The target is a type II toxin-antitoxin system RelE/ParE family toxin from Nocardiopsis rhodophaea.

Target sequence: MSDDNPIVYHVAYDSLARKELSRLDKSSARRVHAAVLALAKDPRPRGCRQLKGYPGMWRSRVGGYRVVYRIDDGRLTVLALRVAHRREVFRKY

Starting nanobody (VHH), numbered sequentially rather than by an antibody scheme: QVQLVESGGGLVQAGGSLRLSCAASGSNIFLYDVGWYRQAPGKQREVVATSTLDGRTNYADSVKGRFTISRDNDKNTVDLQMNNLKPEDTADYYCRARESSPEVRSRNYWGQGTQVTVSS

The predicted pose of the binder on its target:
């Protein structure tokens, strides 16, 4: 007997990330959404970085945008926390 | 704030098909868990079909194999294909969008509904 199924994380959006995505043009929001969904199977993709001073929190680039997200390996969840243009400064992250 | 408007209801003979559509505006529907619900006269509203934003679907036992929920993110719609309709499917049908947040109380958004009548 073999367990060949990959580990798949559940994906959700924090209220702020959802609001930030709703401000983007539709094609940009779709590209960011697709990248966030891809975290379900690969929560630490090539080029992601852990946020210093924030355990379990990561950032990744999606085109001209930055996504900040939380990984919980025990619950197998990825929660998208922030989405902003790369040149914008997050006041908290 | 997402606003939802259902369409596609009407009168159909048993064994027929209908396609309901839920048009979303004010936000992108792909950011939400969505579902179709129905309420027959004198009965409580019941779940028909749901689709989570990460692609999981569920159906009521009474509609499995006959109904299919689908999304069109380009058109910003959520559809319910209803095949092999039965008089028992007669109801007002409602679209729902729900914020999927594990940390905060989820908000629900409802459409006004569309009537489906299945004659025998």
């Amino acid at each position: 007997m073999s367990d060949d199924n990959p580990i798949v994380y559940h994906v959700a959006y924090d209220s702020l990330a959802r609001k930030e995505l709703s401000r983007l043009d539709k094609s940009s929001a779709r590209r960011v959404h697709a990248a966030v969904l891809a975290l379900a199977k690969d929560p630490r993709p090539r080029g992601c970085r852990q946020l210093k001073g924030y355990p379990g929190m990561w950032r990744s680039r999606v085109g001209g945008y930055r996504v900040v997200y939380r990984i919980d390996d025990g619950r197998l969840t990825v929660l998208a926390l922030r989405v902003a243009h790369r040149r914008e400064v997050f006041r908290k992250y | 704030q997402v606003q939802l408007v259902e369409s596609g209801g009407g009168l159909v003979q048993a064994g027929g098909s209908l396609r309901l559509s839920c048009a979303a505006s004010g936000s992108n529907i792909f950011l939400y868990d969505v579902g179709w619900y129905r309420q027959a006269p004198g009965k409580q509203r019941e779940v028909v079909a749901t689709s989570t934003l990460d692609g999981r679907t569920n159906y009521a036992d009474s509609v499995k194999g006959r109904f299919t929920i689908s999304r069109d993110n380009d058109k910003n719609t959520v559809d319910l294909q209803m095949n092999n309709l039965k008089p028992e499917d007669t109801a007002d049908y409602y679209c729902r969008a729900r914020e999927s947040s594990p940390e905060v109380r989820s908000r629900n958004y409802w459409g006004q509904g569309t009537q489906v009548t299945v004659s025998s």

All structures and binding outcomes described here come from computation, and none has been measured in an experiment.

The first step mutates asparagine 28 to serine and tyrosine 32 to histidine, both in the nanobody's CDR1. The variant is expected to be a much weaker binder than the starting design, which remains the current lead. In that design, Asn28 only grazes the target's Leu21, Lys26 and Ala29, while Tyr32 rests against Arg18 on a target helix. The variant cannot be placed reliably on the target, so there are no new contacts to read, and this step cannot say which mutation is responsible.

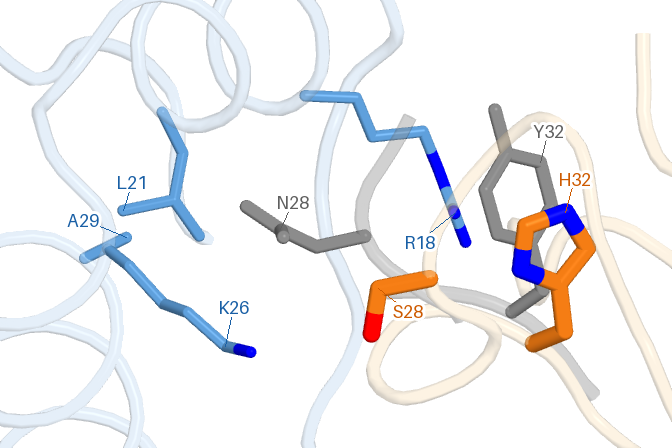
Asparagine 28 to serine and tyrosine 32 to histidine, with old side chains in gray, new ones in orange, and target residues Arg18, Leu21, Lys26 and Ala29 in blue. Each close-up shows one of several predicted models, with close polar atoms joined by dashes; some don't hold up in repeat predictions, and the text doesn't count them.

Step two changes tyrosine 32 to isoleucine alone, and a much weaker binder is again expected. Where Tyr32 lay against the target's Arg18, there is now no dependable model of the complex. A flat aromatic ring can stack on an arginine's charged end in a way that a branched aliphatic group cannot, so hydrophobic bulk alone seems insufficient here.

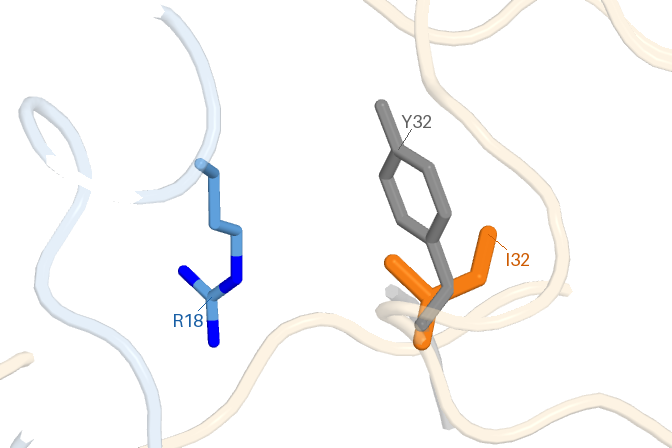
Tyrosine 32 to isoleucine, beside the target's Arg18.

Step three combines serine 27 to arginine with leucine 31 to valine, both in CDR1. This design is expected to be a stronger binder and becomes the current lead, carrying both mutations forward. Ser27 only brushed the target's Ser22, whereas the long Arg27 side chain lies against Arg18 and Lys19 on the same helix. All three are positively charged, so any benefit probably comes from contact along their hydrocarbon stems. Val31 keeps leucine's contacts with the target's Tyr13 and Arg18, but gives up Leu21 and a backbone hydrogen bond to Arg18.

Elsewhere, the binder's Glu99 gains a salt bridge to the target's Arg18, while its Phe30 and Leu53 stop packing against the target's Arg30 and Tyr13, respectively. The loop may be settling more comfortably around Arg18, though neither mutation can take the credit alone.

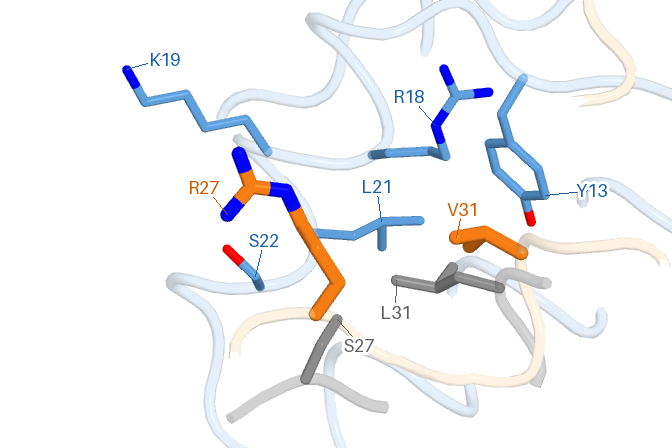
Serine 27 to arginine and leucine 31 to valine, with the target's Tyr13, Arg18, Lys19, Leu21 and Ser22.

Step four, serine 101 to asparagine in CDR3, is expected to give a stronger binder still. Ser101 made only glancing contact with the target's Ala12, Tyr13 and Leu79. Asn101 forms a hydrogen bond to Asp14 in a target loop and sits against Leu79 on a strand. Its longer side chain probably brings an amide donor within reach of the carboxylate. The current lead now carries Arg27, Val31 and Asn101.

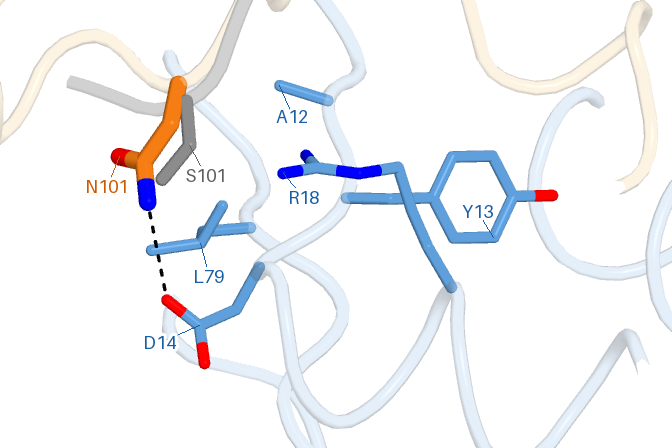
Serine 101 to asparagine, among the target's Ala12, Tyr13, Asp14, Arg18 and Leu79.

In CDR2, step five pairs leucine 53 to proline with arginine 56 to tyrosine. The result is expected to be a much weaker binder than the current lead. Leu53 lightly touches the target's Val11, His33 and Leu37, and Pro53 keeps only the latter two. Tyr56 loses arginine's faint contact with the target's His10, while the binder's Phe30 picks up the target's Leu21. These small differences do not explain so large a drop. Proline may distort the loop, but its effect is not isolated.

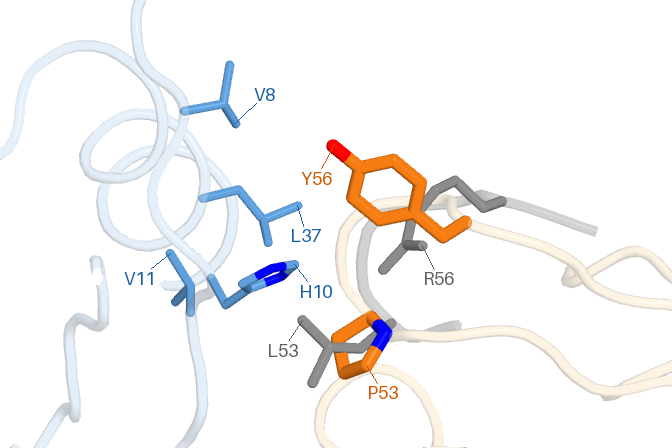
Leucine 53 to proline and arginine 56 to tyrosine, with the target's Val8, His10, Val11 and Leu37.

Step six mutates phenylalanine 30 to valine and leucine 53 to histidine, and the expectation is a much weaker binder. Phe30 covers Ala29 and His33 on a target helix, while Val30 retains only His33 and adds a backbone hydrogen bond to it. His53 hydrogen-bonds to the backbone of the target's Val11 and engages His33 through both packing and its own backbone. However, the nanobody shifts, so its Arg27 leaves the target's Arg18 and its Asn28 loses a hydrogen bond to the backbone of the target's Ser22. The new bonds may come at the price of a poorer overall fit.

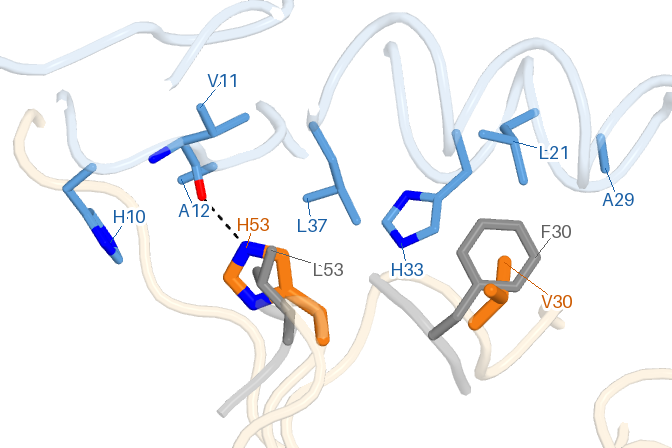
Phenylalanine 30 to valine and leucine 53 to histidine, with target residues including Val11, Ala29, His33 and Leu37.

Asparagine 28 to serine and tyrosine 32 to glycine make up step seven, which is expected to yield a far weaker binder. In the current lead, Asn28 bonds to the backbone of the target's Ser22 and Tyr32 lies against its Arg18. No trustworthy bound arrangement emerges for the variant. Removing the ring fits the result of step two, although the serine may contribute.

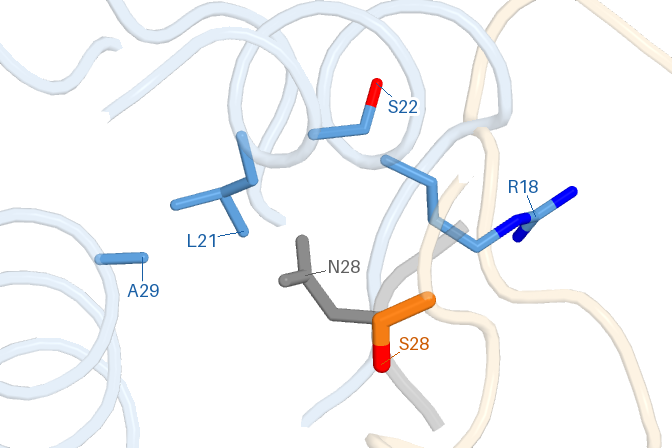
Asparagine 28 to serine, with the variant laid onto the earlier design's pose near the target's Arg18, Leu21, Ser22 and Ala29.

Step eight changes glutamate 99 to leucine in CDR3. On its own, this mutation is expected to make the nanobody a much weaker binder. Leu99 still lies against the target's Arg18, as glutamate did, but cannot form the salt bridge. Since the packing survives, the negative charge is probably what matters most at this position.

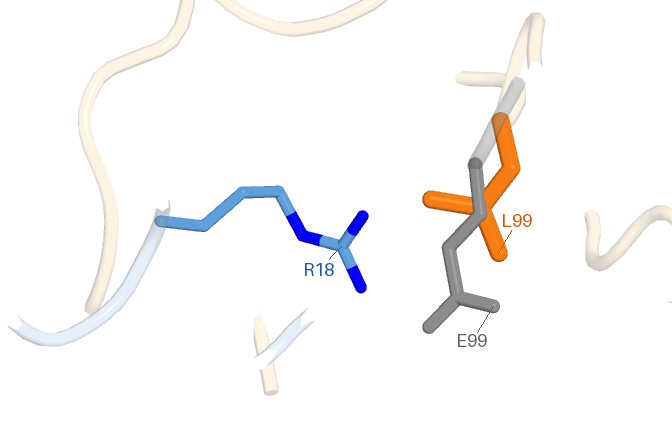
Glutamate 99 to leucine, next to the target's Arg18.

With glutamate 103 to tryptophan, also in CDR3, step nine is expected to produce a weaker binder. Glu103 touches Arg70 and Leu79 on the target's strands and forms a salt bridge with Arg70. Trp103 keeps both neighbours and spreads onto the target's Asp72 and Thr77, but the charge pair is gone. The broader contact apparently does not repay that loss.

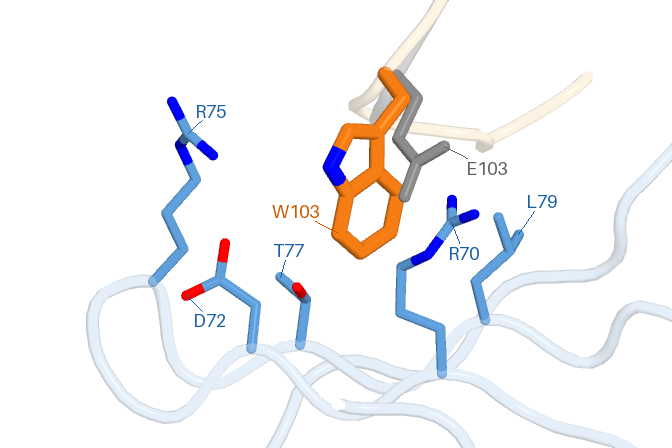
Glutamate 103 to tryptophan, with the target's Arg70, Asp72, Arg75, Thr77 and Leu79.

Step ten mutates phenylalanine 30 to leucine. The variant is expected to bind about as well as the current lead, which keeps Phe30. Leu30 holds the target's His33 but not Ala29. Nearby, the binder's Arg27 leaves the target's Arg18. The binder's Asn28 trades its bond to the backbone of the target's Ser22 for one made through its own backbone, and settles against Leu21 and Ser22. These gains and losses seem to cancel.

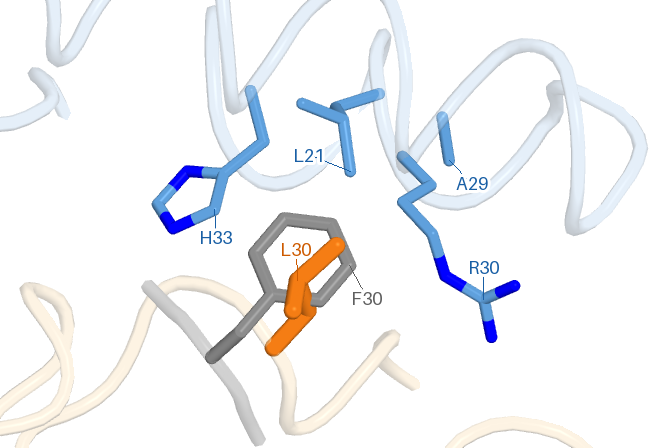
Phenylalanine 30 to leucine, with the target's Leu21, Ala29, Arg30 and His33.

Step eleven returns asparagine 101 to serine and changes proline 102 to glycine. A weaker binder is expected. Neither new residue keeps a consistent hold on the target, so the hydrogen bond to its Asp14, the packing against its Leu79 and proline's contact with its Thr77 all disappear. This agrees with step four. Glycine may also loosen CDR3, but its share cannot be separated here.

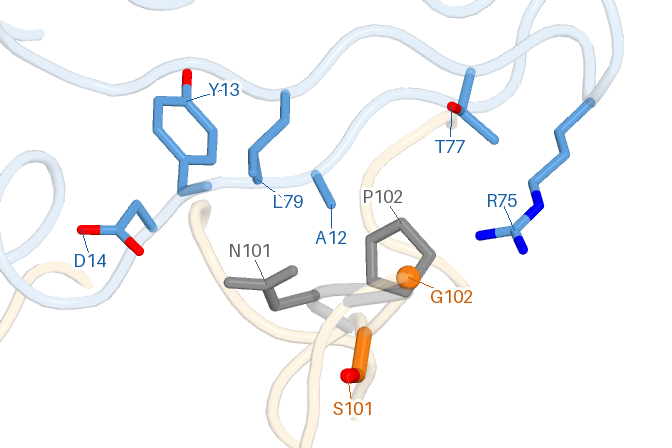
Asparagine 101 to serine and proline 102 to glycine, with target residues including Asp14, Thr77 and Leu79.

In step twelve, tyrosine 32 to phenylalanine accompanies arginine 56 to aspartate, and the design is expected to be a much weaker binder. The original residues rest on the target's Arg18 and skim its His10, respectively, while the variant has no reliable placement. Phenylalanine preserves the ring, so the tyrosine hydroxyl may matter, but the charge reversal at position 56 could equally be responsible.

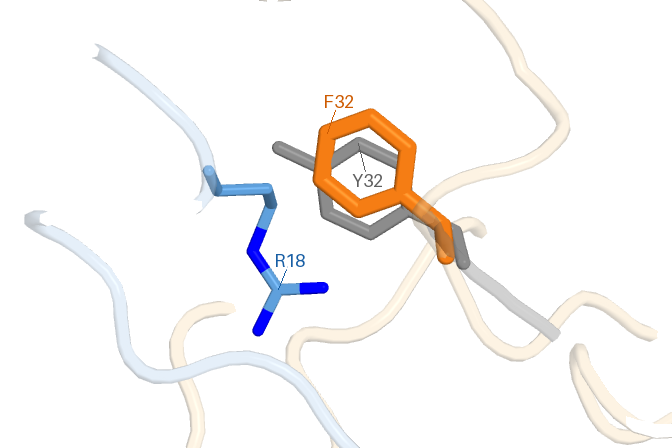
Tyrosine 32 to phenylalanine, beside the target's Arg18.

Step thirteen, glycine 26 to phenylalanine in CDR1, is expected to give a weaker binder. Gly26 just reaches the target's Ser22, and the new ring finds no stable partner. The neighbouring Arg27 moves off the target's Arg18 and Lys19, lying instead against Ser22 and bonding to the backbones of Ser22 and Leu24. The binder's Asn28 also loses its bond to Ser22. Glycine may permit a loop shape that positions these neighbours well.

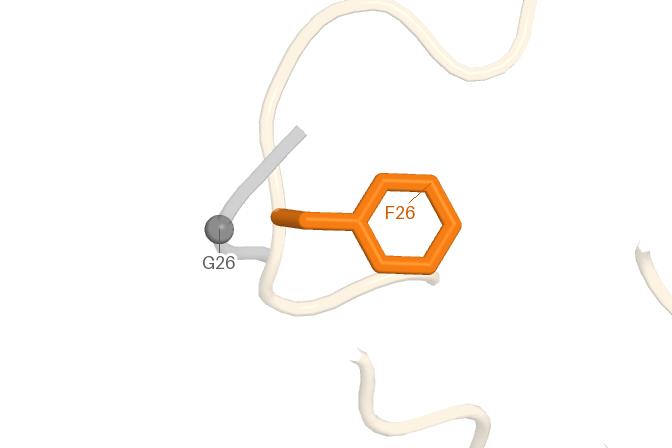
Glycine 26 to phenylalanine, with no target residue close enough to be drawn.

Step fourteen introduces valine 31 to glutamate in CDR1 and serine 100 to isoleucine in CDR3. Together they are expected to make a much weaker binder. Val31 sits against the target's Tyr13 and Arg18, and Ser100 grazes its Val11 and Ala12, but the variant's contacts are too uncertain to read. A carboxylate might be costly to bury in valine's place, even near an arginine, or isoleucine might crowd the target's strand.

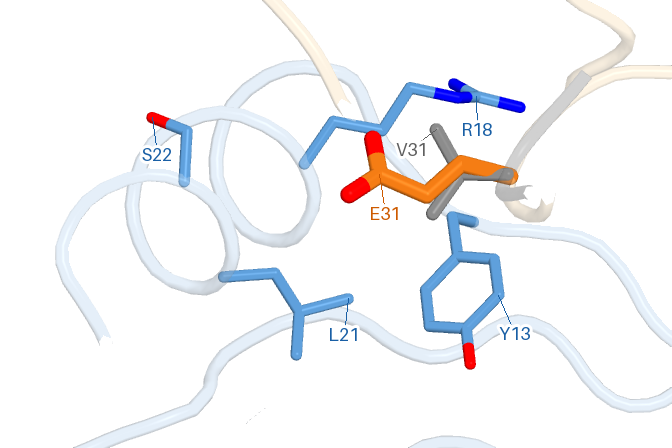
Valine 31 to glutamate, with the target's Tyr13, Arg18, Leu21 and Ser22.

For step fifteen, serine replaces the arginine at position 27 and tyrosine 32 goes to glycine. The expected result is a far weaker binder. Arg27 and Tyr32 both lie against the target's Arg18 in the current lead, with Arg27 also reaching Lys19, and without them no convincing complex is predicted. Replacing Tyr32 alone was enough for that in step two, so this says little about position 27.

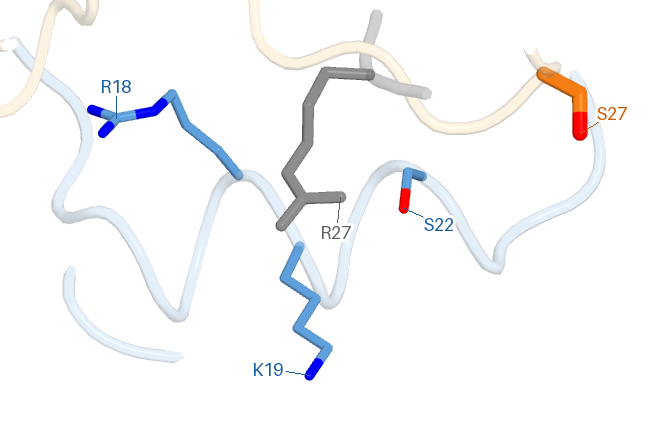
Arginine 27 to serine, with the variant laid onto the earlier design's pose near the target's Arg18, Lys19 and Ser22.

Step sixteen pairs asparagine 28 to aspartate with tyrosine 32 to leucine, and this too is expected to be a much weaker binder. Its position on the target is unresolved. Aspartate lacks the side-chain donor that asparagine can offer the backbone of the target's Ser22, and leucine has no aromatic face for its Arg18. Either loss could contribute.

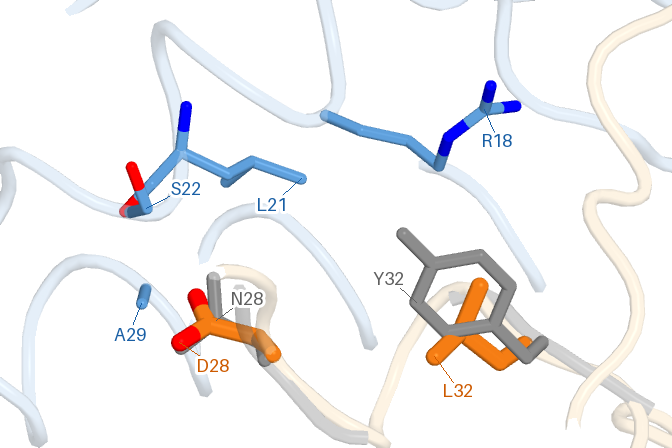
Asparagine 28 to aspartate and tyrosine 32 to leucine, laid onto the earlier design's pose with the target's Arg18, Leu21, Ser22 and Ala29.

Step seventeen changes only leucine 53 to glycine, with a much weaker binder expected. Gly53 still skims the target's His33 and Leu37 and loses just a light touch on Val11. The binder's Phe30 gains the target's Leu21, and its Asn28 loses the bond to Ser22. The contacts do not account for the size of the effect. Leu53 may instead support the shape of CDR2 or the adjacent CDR1, which would also fit steps five and six.

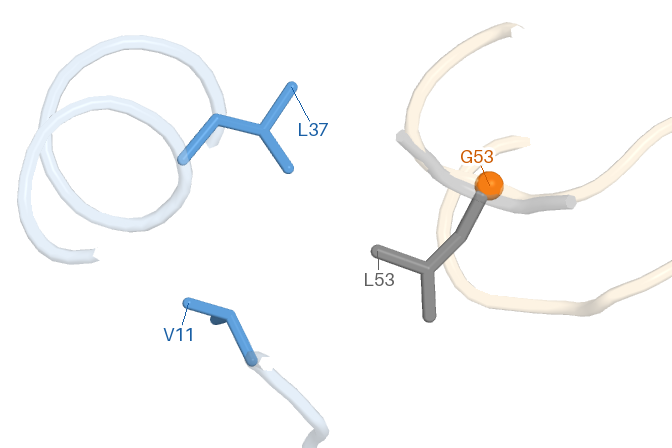
Leucine 53 to glycine, with the target's Val11 and Leu37.

Arginine 27 to threonine, in step eighteen, is expected to give a weaker binder. The short threonine only brushes the target's Ser22, leaving Arg18 and Lys19. The binder's Asn28 moves its hydrogen bond from the backbone of the target's Ser22 to that of Leu21, which the binder's Phe30 now also touches. This suggests that arginine's reach contributes in its own right.

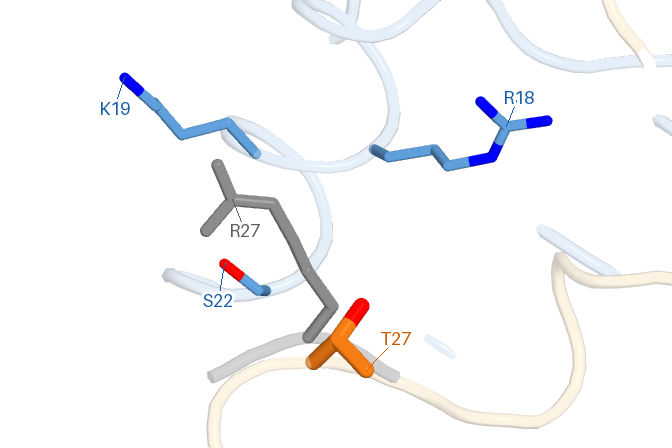
Arginine 27 to threonine, with the target's Arg18, Lys19 and Ser22.

Step nineteen mutates valine 31 to isoleucine, and the variant is expected to be a much weaker binder. Ile31 keeps the target's Tyr13 and Arg18 and adds Leu21 and a backbone hydrogen bond to Arg18, the same pattern as the starting leucine. The binder's Phe30 gains a backbone hydrogen bond to the target's His33, while its Asn28 loses the bond to Ser22. These contacts offer no clear reason for so large a drop. One possibility is that the extra carbon props CDR1 out of its most favorable position.

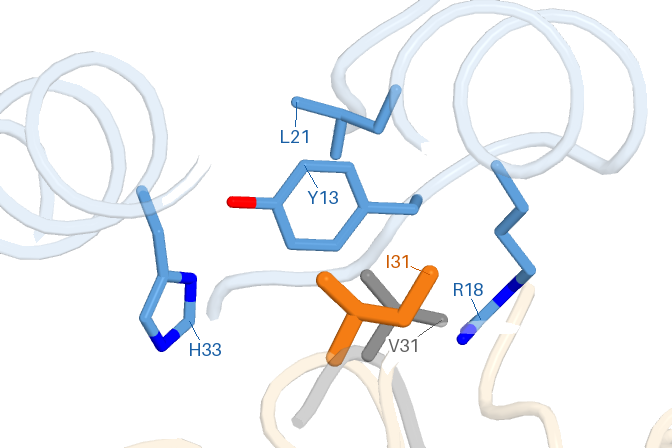
Valine 31 to isoleucine, with the target's Tyr13, Arg18, Leu21 and His33.

The best design overall is the one from step four, carrying serine 27 to arginine, leucine 31 to valine and serine 101 to asparagine. It is expected to be a much stronger binder than the starting nanobody, and its interface is predicted with confidence.

Final sequence: QVQLVESGGGLVQAGGSLRLSCAASGRNIFVYDVGWYRQAPGKQREVVATSTLDGRTNYADSVKGRFTISRDNDKNTVDLQMNNLKPEDTADYYCRARESNPEVRSRNYWGQGTQVTVSS

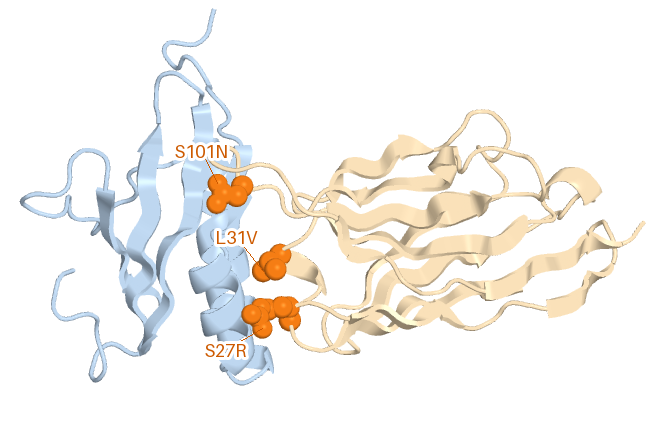
The whole final complex, with the target in pale blue, the binder in pale orange and the side chains that differ from the start as orange spheres.

The predictions favor a binder that surrounds the target's Arg18. That means tyrosine at position 32, a negatively charged glutamate at 99, a compact valine at 31 that also meets the target's Tyr13, and a long arginine at 27 that extends to its Lys19. Further along CDR3, they favor polar groups with matching partners: Asn101 for the target's Asp14 and Glu103 for its Arg70, both also resting against its Leu79. Position 30 accepts either phenylalanine or leucine against the target's His33. The modelled interface also includes the binder's Asn28 at the target's Ser22, Pro102 at Thr77, and framework Asp74 at Lys26 and Arg30, though none of these three is mutated alone.

The predictions disfavor replacing Tyr32, since every variant without it lacks a reliable complex, although only isoleucine is tested by itself. They also argue against trading either glutamate's salt bridge for hydrophobic bulk, enlarging Val31 or shortening Arg27. Gly26 and Leu53 are best kept even though they hardly meet the target. Extra contacts alone are a poor guide on this surface, where the favored design preserves its charge pairs and the close fit of CDR1 around the target's Arg18.